Client: Which surface of the target does this antibody Fv cover? The target is the BTB domain of NPR1, a BTB/POZ domain and ankyrin repeat-containing protein from Malus hupehensis.

Target: SDADIVVEGIPVGVHRCILASRSGFFRELFKREKGSSGKEDRPKYCMSDFLPYGDVGYEAFLVFLSYVYTGKLKPSP

Starting design: VH: QVQLQQSGAEVMKPGASVKISCKGTGYYSTFIVYEWVKQRPGHGLERIGEILPFFDILNYNEKFRGKATFTADKSSKTAYMQLSSLTSEDSAVYYCARYDVLVYGDEYWGQGTSVTVSS VL: DVLMTQTPLSLPVSLGDQASISCRSSQSLVDDDGENFLEWYLQKPGQSPKLLIYKASNRASGVPDRFSGSGSGTDFTLKISRVEAEDLGVYYCFQDYTANATFGGGTKLEIK

Consultant: It covers a largely hydrophobic helical patch around Phe25, Phe64 and Tyr67, plus neighboring loops, including Lys72 to Pro77. Numbering runs sequentially along each chain, and antibody residues are marked VH or VL. All structures and binding effects here are computed, not measured. Each mutant is built on and compared with the best design so far, the reference.

Client: What does VH E50K do?

Consultant: VH Glu50 hydrogen-bonds to target Tyr67 and rests against Leu73. With lysine, predicted affinity falls. No reliable pose emerges, but lysine cannot accept that hydrogen bond, and its charge may suit this lysine-bearing region poorly.

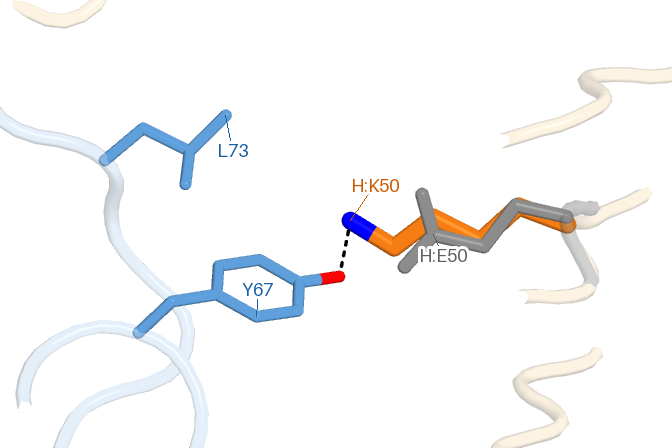
VH E50K beside target Tyr67 and Leu73, with the old side chain gray, the new one orange and target residues blue. In every panel, a dashed line is a polar contact in that particular model; the text counts only contacts that most of the models share.

Client: And VL D96L, where aspartate lies against target Leu73?

Consultant: Computed binding goes up, making this the reference. Leucine keeps the contact, probably offering a hydrophobic neighbor a better partner than a carboxylate. Elsewhere, VH Asn59 gains a hydrogen bond to target Tyr67, while VL Lys55 loses one to the Lys74 backbone and VL Glu35 stops packing against Ser76.

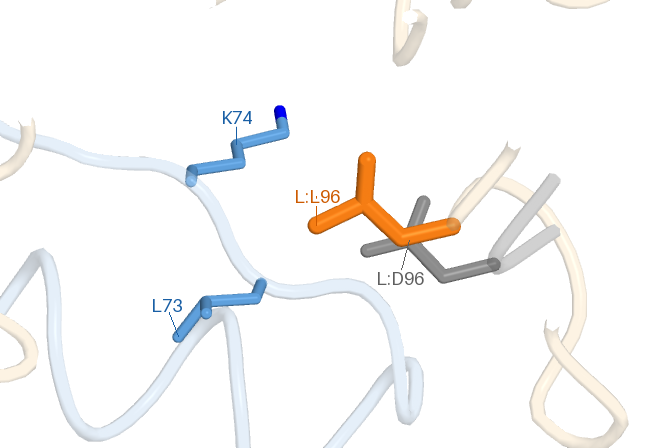
VL D96L with target Leu73 and Lys74.

Client: What about VH L52A+N59D?

Consultant: Both original residues meet target Tyr67, the leucine by packing and the asparagine by hydrogen bonding. Predicted affinity is about unchanged, and the reference stays. Alanine only grazes the ring and aspartate finds no lasting partner, so those contacts look dispensable, though VH Phe31 newly reaching target Ala60 may compensate.

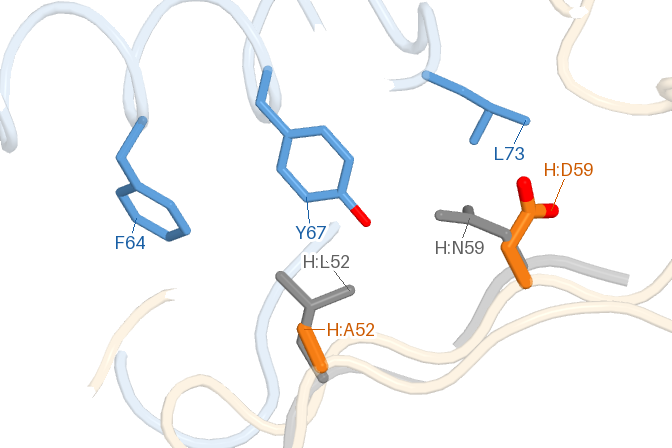
VH L52A+N59D with target Phe64, Tyr67 and Leu73.

Client: How does VH F55D+D56F fare?

Consultant: VH Phe55 nestles among target Phe25, Phe26, Leu51 and Phe64, its backbone hydrogen-bonding to Ser23, Gly24 and Phe25. VH Asp56 also bonds to Gly24, backbone to backbone. The swap is predicted to destabilize the complex severely. No dependable pose results; putting charge in a hydrophobic pocket is a plausible cause, but the substitutions cannot be separated.

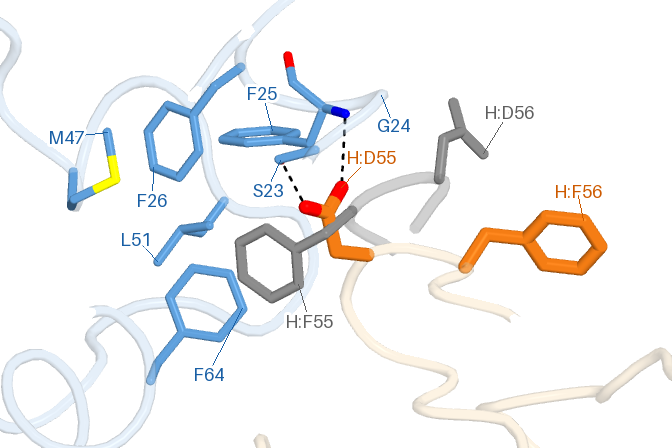
VH F55D+D56F with target Ser23 to Phe26, Met47, Leu51 and Phe64.

Client: What happens with VH I57V?

Consultant: The isoleucine touches target Ser23 and Phe64. Computed binding holds level, so the reference stands. Valine retains only Ser23, and VH Phe54 loses target Tyr53, suggesting that neither lost contact contributes much.

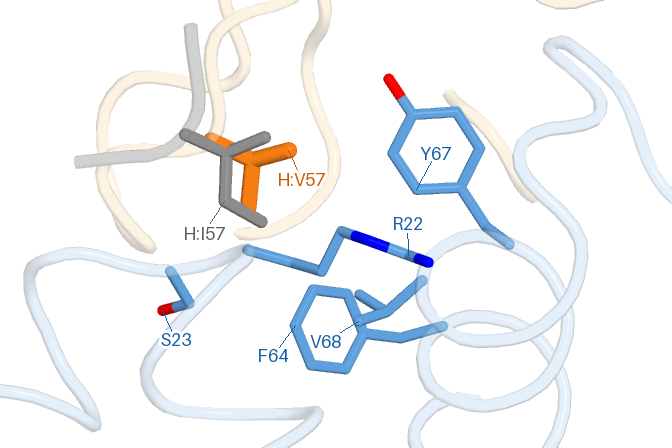
VH I57V with target Arg22, Ser23, Phe64, Tyr67 and Val68.

Client: And VH Y99W?

Consultant: In the reference, the tyrosine just brushes target Leu73. The substitution is computed to be neutral and is not kept. Tryptophan lies against Leu73 and Lys74, while VH Phe54 loses target Pro52. The bigger ring apparently fits without net benefit.

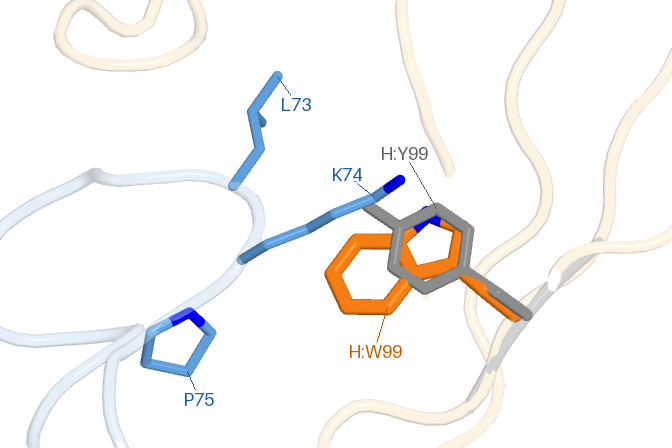
VH Y99W with target Leu73, Lys74 and Pro75.

Client: What does VH F55L do to the phenylalanine's pocket of target Phe25, Phe26, Leu51 and Phe64?

Consultant: This mutant is a poorer predicted binder. Leucine reaches Phe25 and Phe64 but misses the other two, and only the backbone bond to Ser23 survives. Hydrophobicity alone seems insufficient without the ring's size and shape.

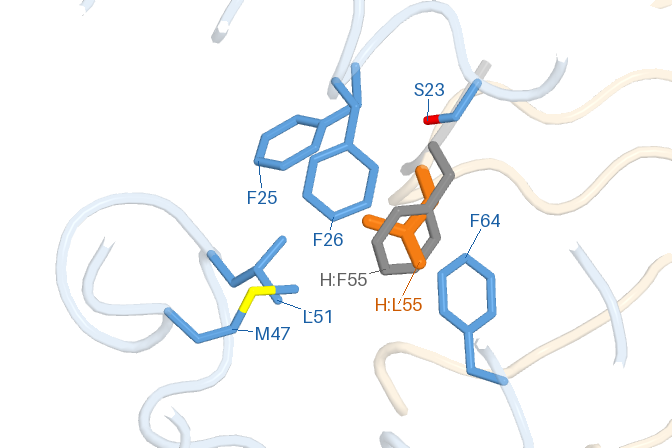
VH F55L with target Ser23, Phe25, Phe26, Met47, Leu51 and Phe64.

Client: How about VH F55V+Y99I?

Consultant: That replaces the same pocket ring and the tyrosine skimming target Leu73. Computed binding goes down. Valine keeps backbone bonds to Ser23 and Phe25 but packs only against Phe64, and isoleucine hardly reaches Lys74. An underfilled pocket would fit the leucine result, although either substitution could contribute.

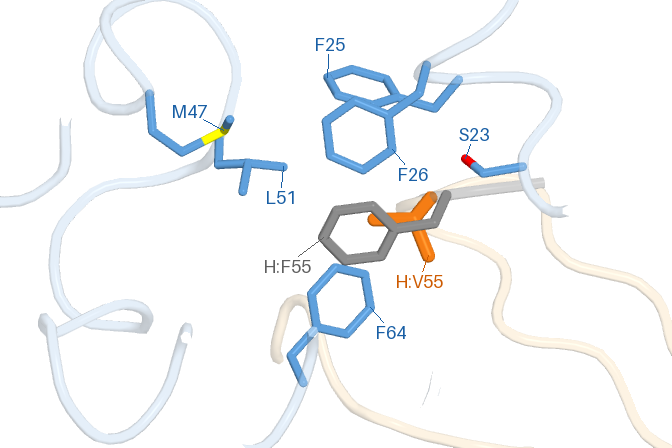
VH F55V with target Ser23, Phe25, Phe26, Met47, Leu51 and Phe64.

Client: What of VH Y99F + VL E35Y?

Consultant: VH Tyr99 has its light touch on target Leu73, and VL Glu35 has no consistent partner. The pair is computed to be favorable and becomes the reference. Phenylalanine settles against Leu73 and Lys74, and the new tyrosine against Ser76. Added packing may explain it, but neither substitution earns individual credit, and tryptophan made similar contacts at VH 99 without a gain.

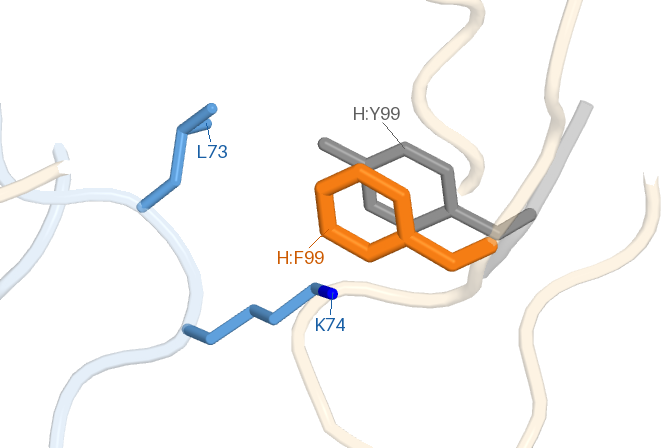
VH Y99F with target Leu73 and Lys74.

Client: And VL D31M?

Consultant: The aspartate makes no stable contact with the target. Predicted affinity falls with methionine, which only grazes target Lys72. The contacts do not explain this; losing a negative charge near that lysine is one possibility.

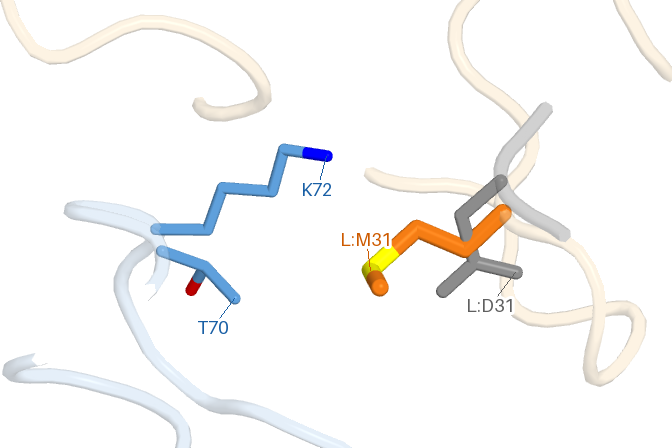
VL D31M with target Thr70 and Lys72.

Client: What about VH V101L?

Consultant: The valine sits at the edge of contact with target Val63, Phe64, Lys74 and Pro75. Predicted affinity rises sharply, and this mutant becomes the reference. Leucine packs against Phe64, Tyr67 and Pro75, although VH Phe99 loses Leu73. The longer side chain probably fills a hydrophobic space that valine leaves open.

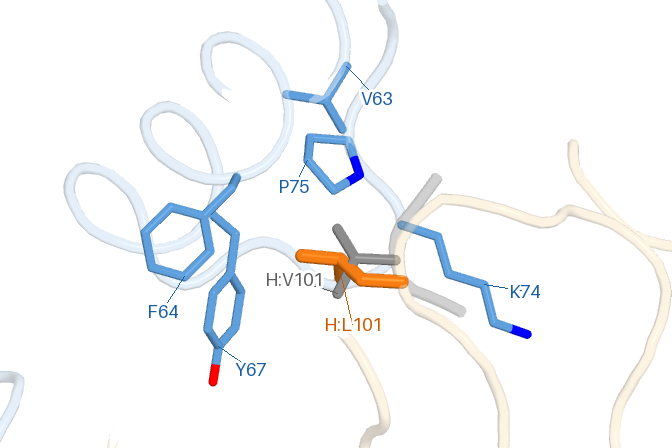
VH V101L with target Val63, Phe64, Tyr67, Lys74 and Pro75.

Client: How does VH F55G compare?

Consultant: Here the ring contacts target Phe25, Phe26 and Phe64. Its removal is computed to be strongly unfavorable. Glycine preserves the backbone bonds to Ser23, Gly24 and Phe25, and nearby VH residues pick up contacts, yet the ring's packing is gone. That points to the side chain itself as the anchor.

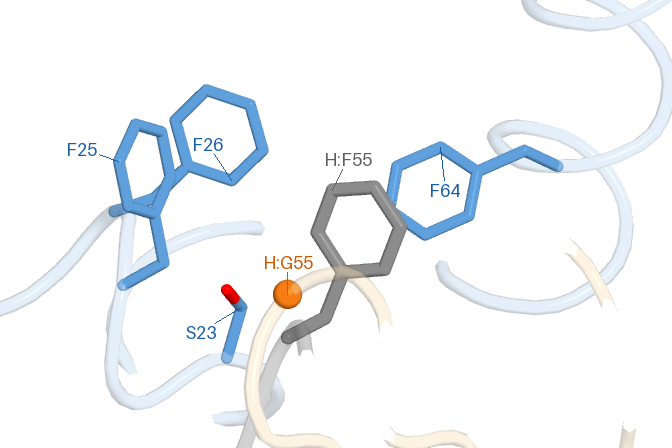
VH F55G with target Ser23, Phe25, Phe26 and Phe64.

Client: What does VH I57V do in this reference?

Consultant: Isoleucine now touches target Ser23, Phe64 and Tyr67. Computed binding is essentially the same, and isoleucine stays. Valine holds those contacts and adds Arg22. VH Leu101 loses Tyr67 while other VH residues gain packing, so the shifts may cancel.

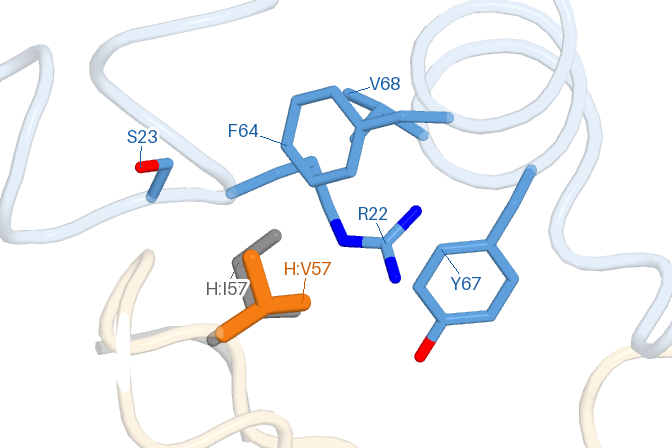
VH I57V with target Arg22, Ser23, Phe64, Tyr67 and Val68.

Client: And VH F31P, where phenylalanine rests on target Val56 and Phe64?

Consultant: It is predicted to destabilize the complex. Proline keeps only Phe64. Although VH Leu52 and Phe54 gain contacts, VH Leu101 loses target Phe64 and Tyr67, and VH Phe55 loses its bond to Gly24. The smaller, rigid residue may unsettle neighboring loops.

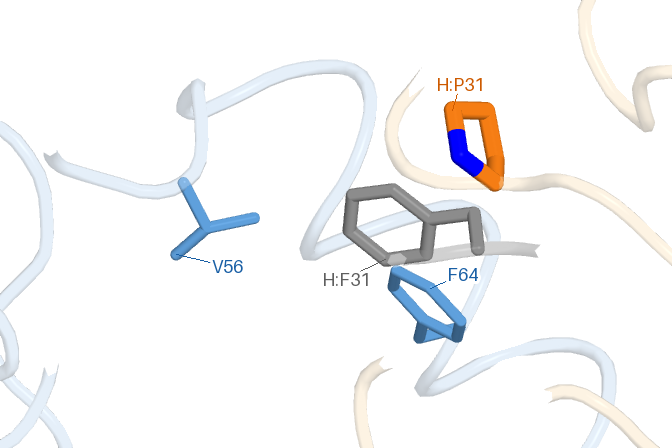
VH F31P with target Val56 and Phe64.

Client: What about VH I57V+D106E?

Consultant: VH Ile57 meets target Ser23, Phe64 and Tyr67, while VH Asp106 has no regular partner. Predicted affinity stays about level, leaving the reference in place. Valine again adds Arg22, and glutamate also finds no partner, which probably explains why lengthening the acid matters little.

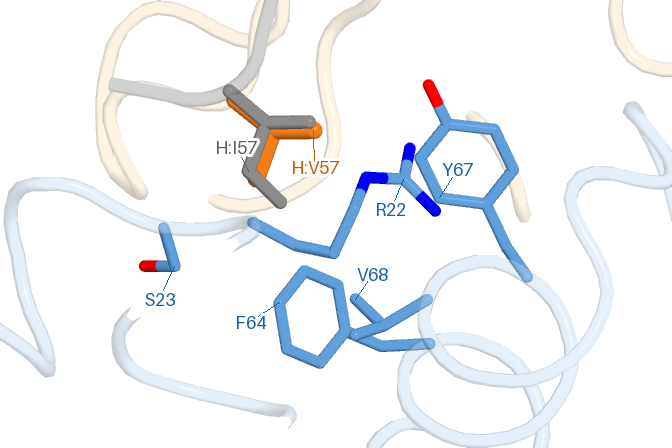
VH I57V with target Arg22, Ser23, Phe64, Tyr67 and Val68.

Client: Which design is best overall?

Consultant: The one carrying VH Y99F+V101L and VL E35Y+D96L. It is a far better predicted binder than the start, with a confidently modelled interface.

Final design: VH: QVQLQQSGAEVMKPGASVKISCKGTGYYSTFIVYEWVKQRPGHGLERIGEILPFFDILNYNEKFRGKATFTADKSSKTAYMQLSSLTSEDSAVYYCARFDLLVYGDEYWGQGTSVTVSS VL: DVLMTQTPLSLPVSLGDQASISCRSSQSLVDDDGYNFLEWYLQKPGQSPKLLIYKASNRASGVPDRFSGSGSGTDFTLKISRVEAEDLGVYYCFQLYTANATFGGGTKLEIK

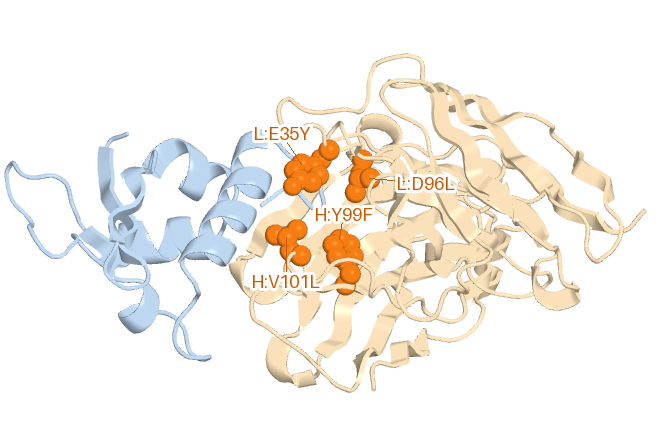
The final complex, with the target pale blue, the binder pale orange and side chains differing from the start as orange spheres.

Client: So what does this target want from a binder?

Consultant: The predictions favor well-fitted hydrophobic side chains around target Phe64: phenylalanine at VH 55 and VH 31, and leucine at VH 101. They also favor leucine at VL 96 against Leu73 and, as a pair, VH Phe99 and VL Tyr35 along Lys74 to Ser76. VH Glu50 bonds to Tyr67, and VH Glu107 and VL Glu39 form salt bridges with Lys74, though those bridges are untested. VH 57 accepts isoleucine or valine. The predictions argue against shrinking VH Phe55, lysine at VH 50, proline at VH 31 and methionine at VL 31.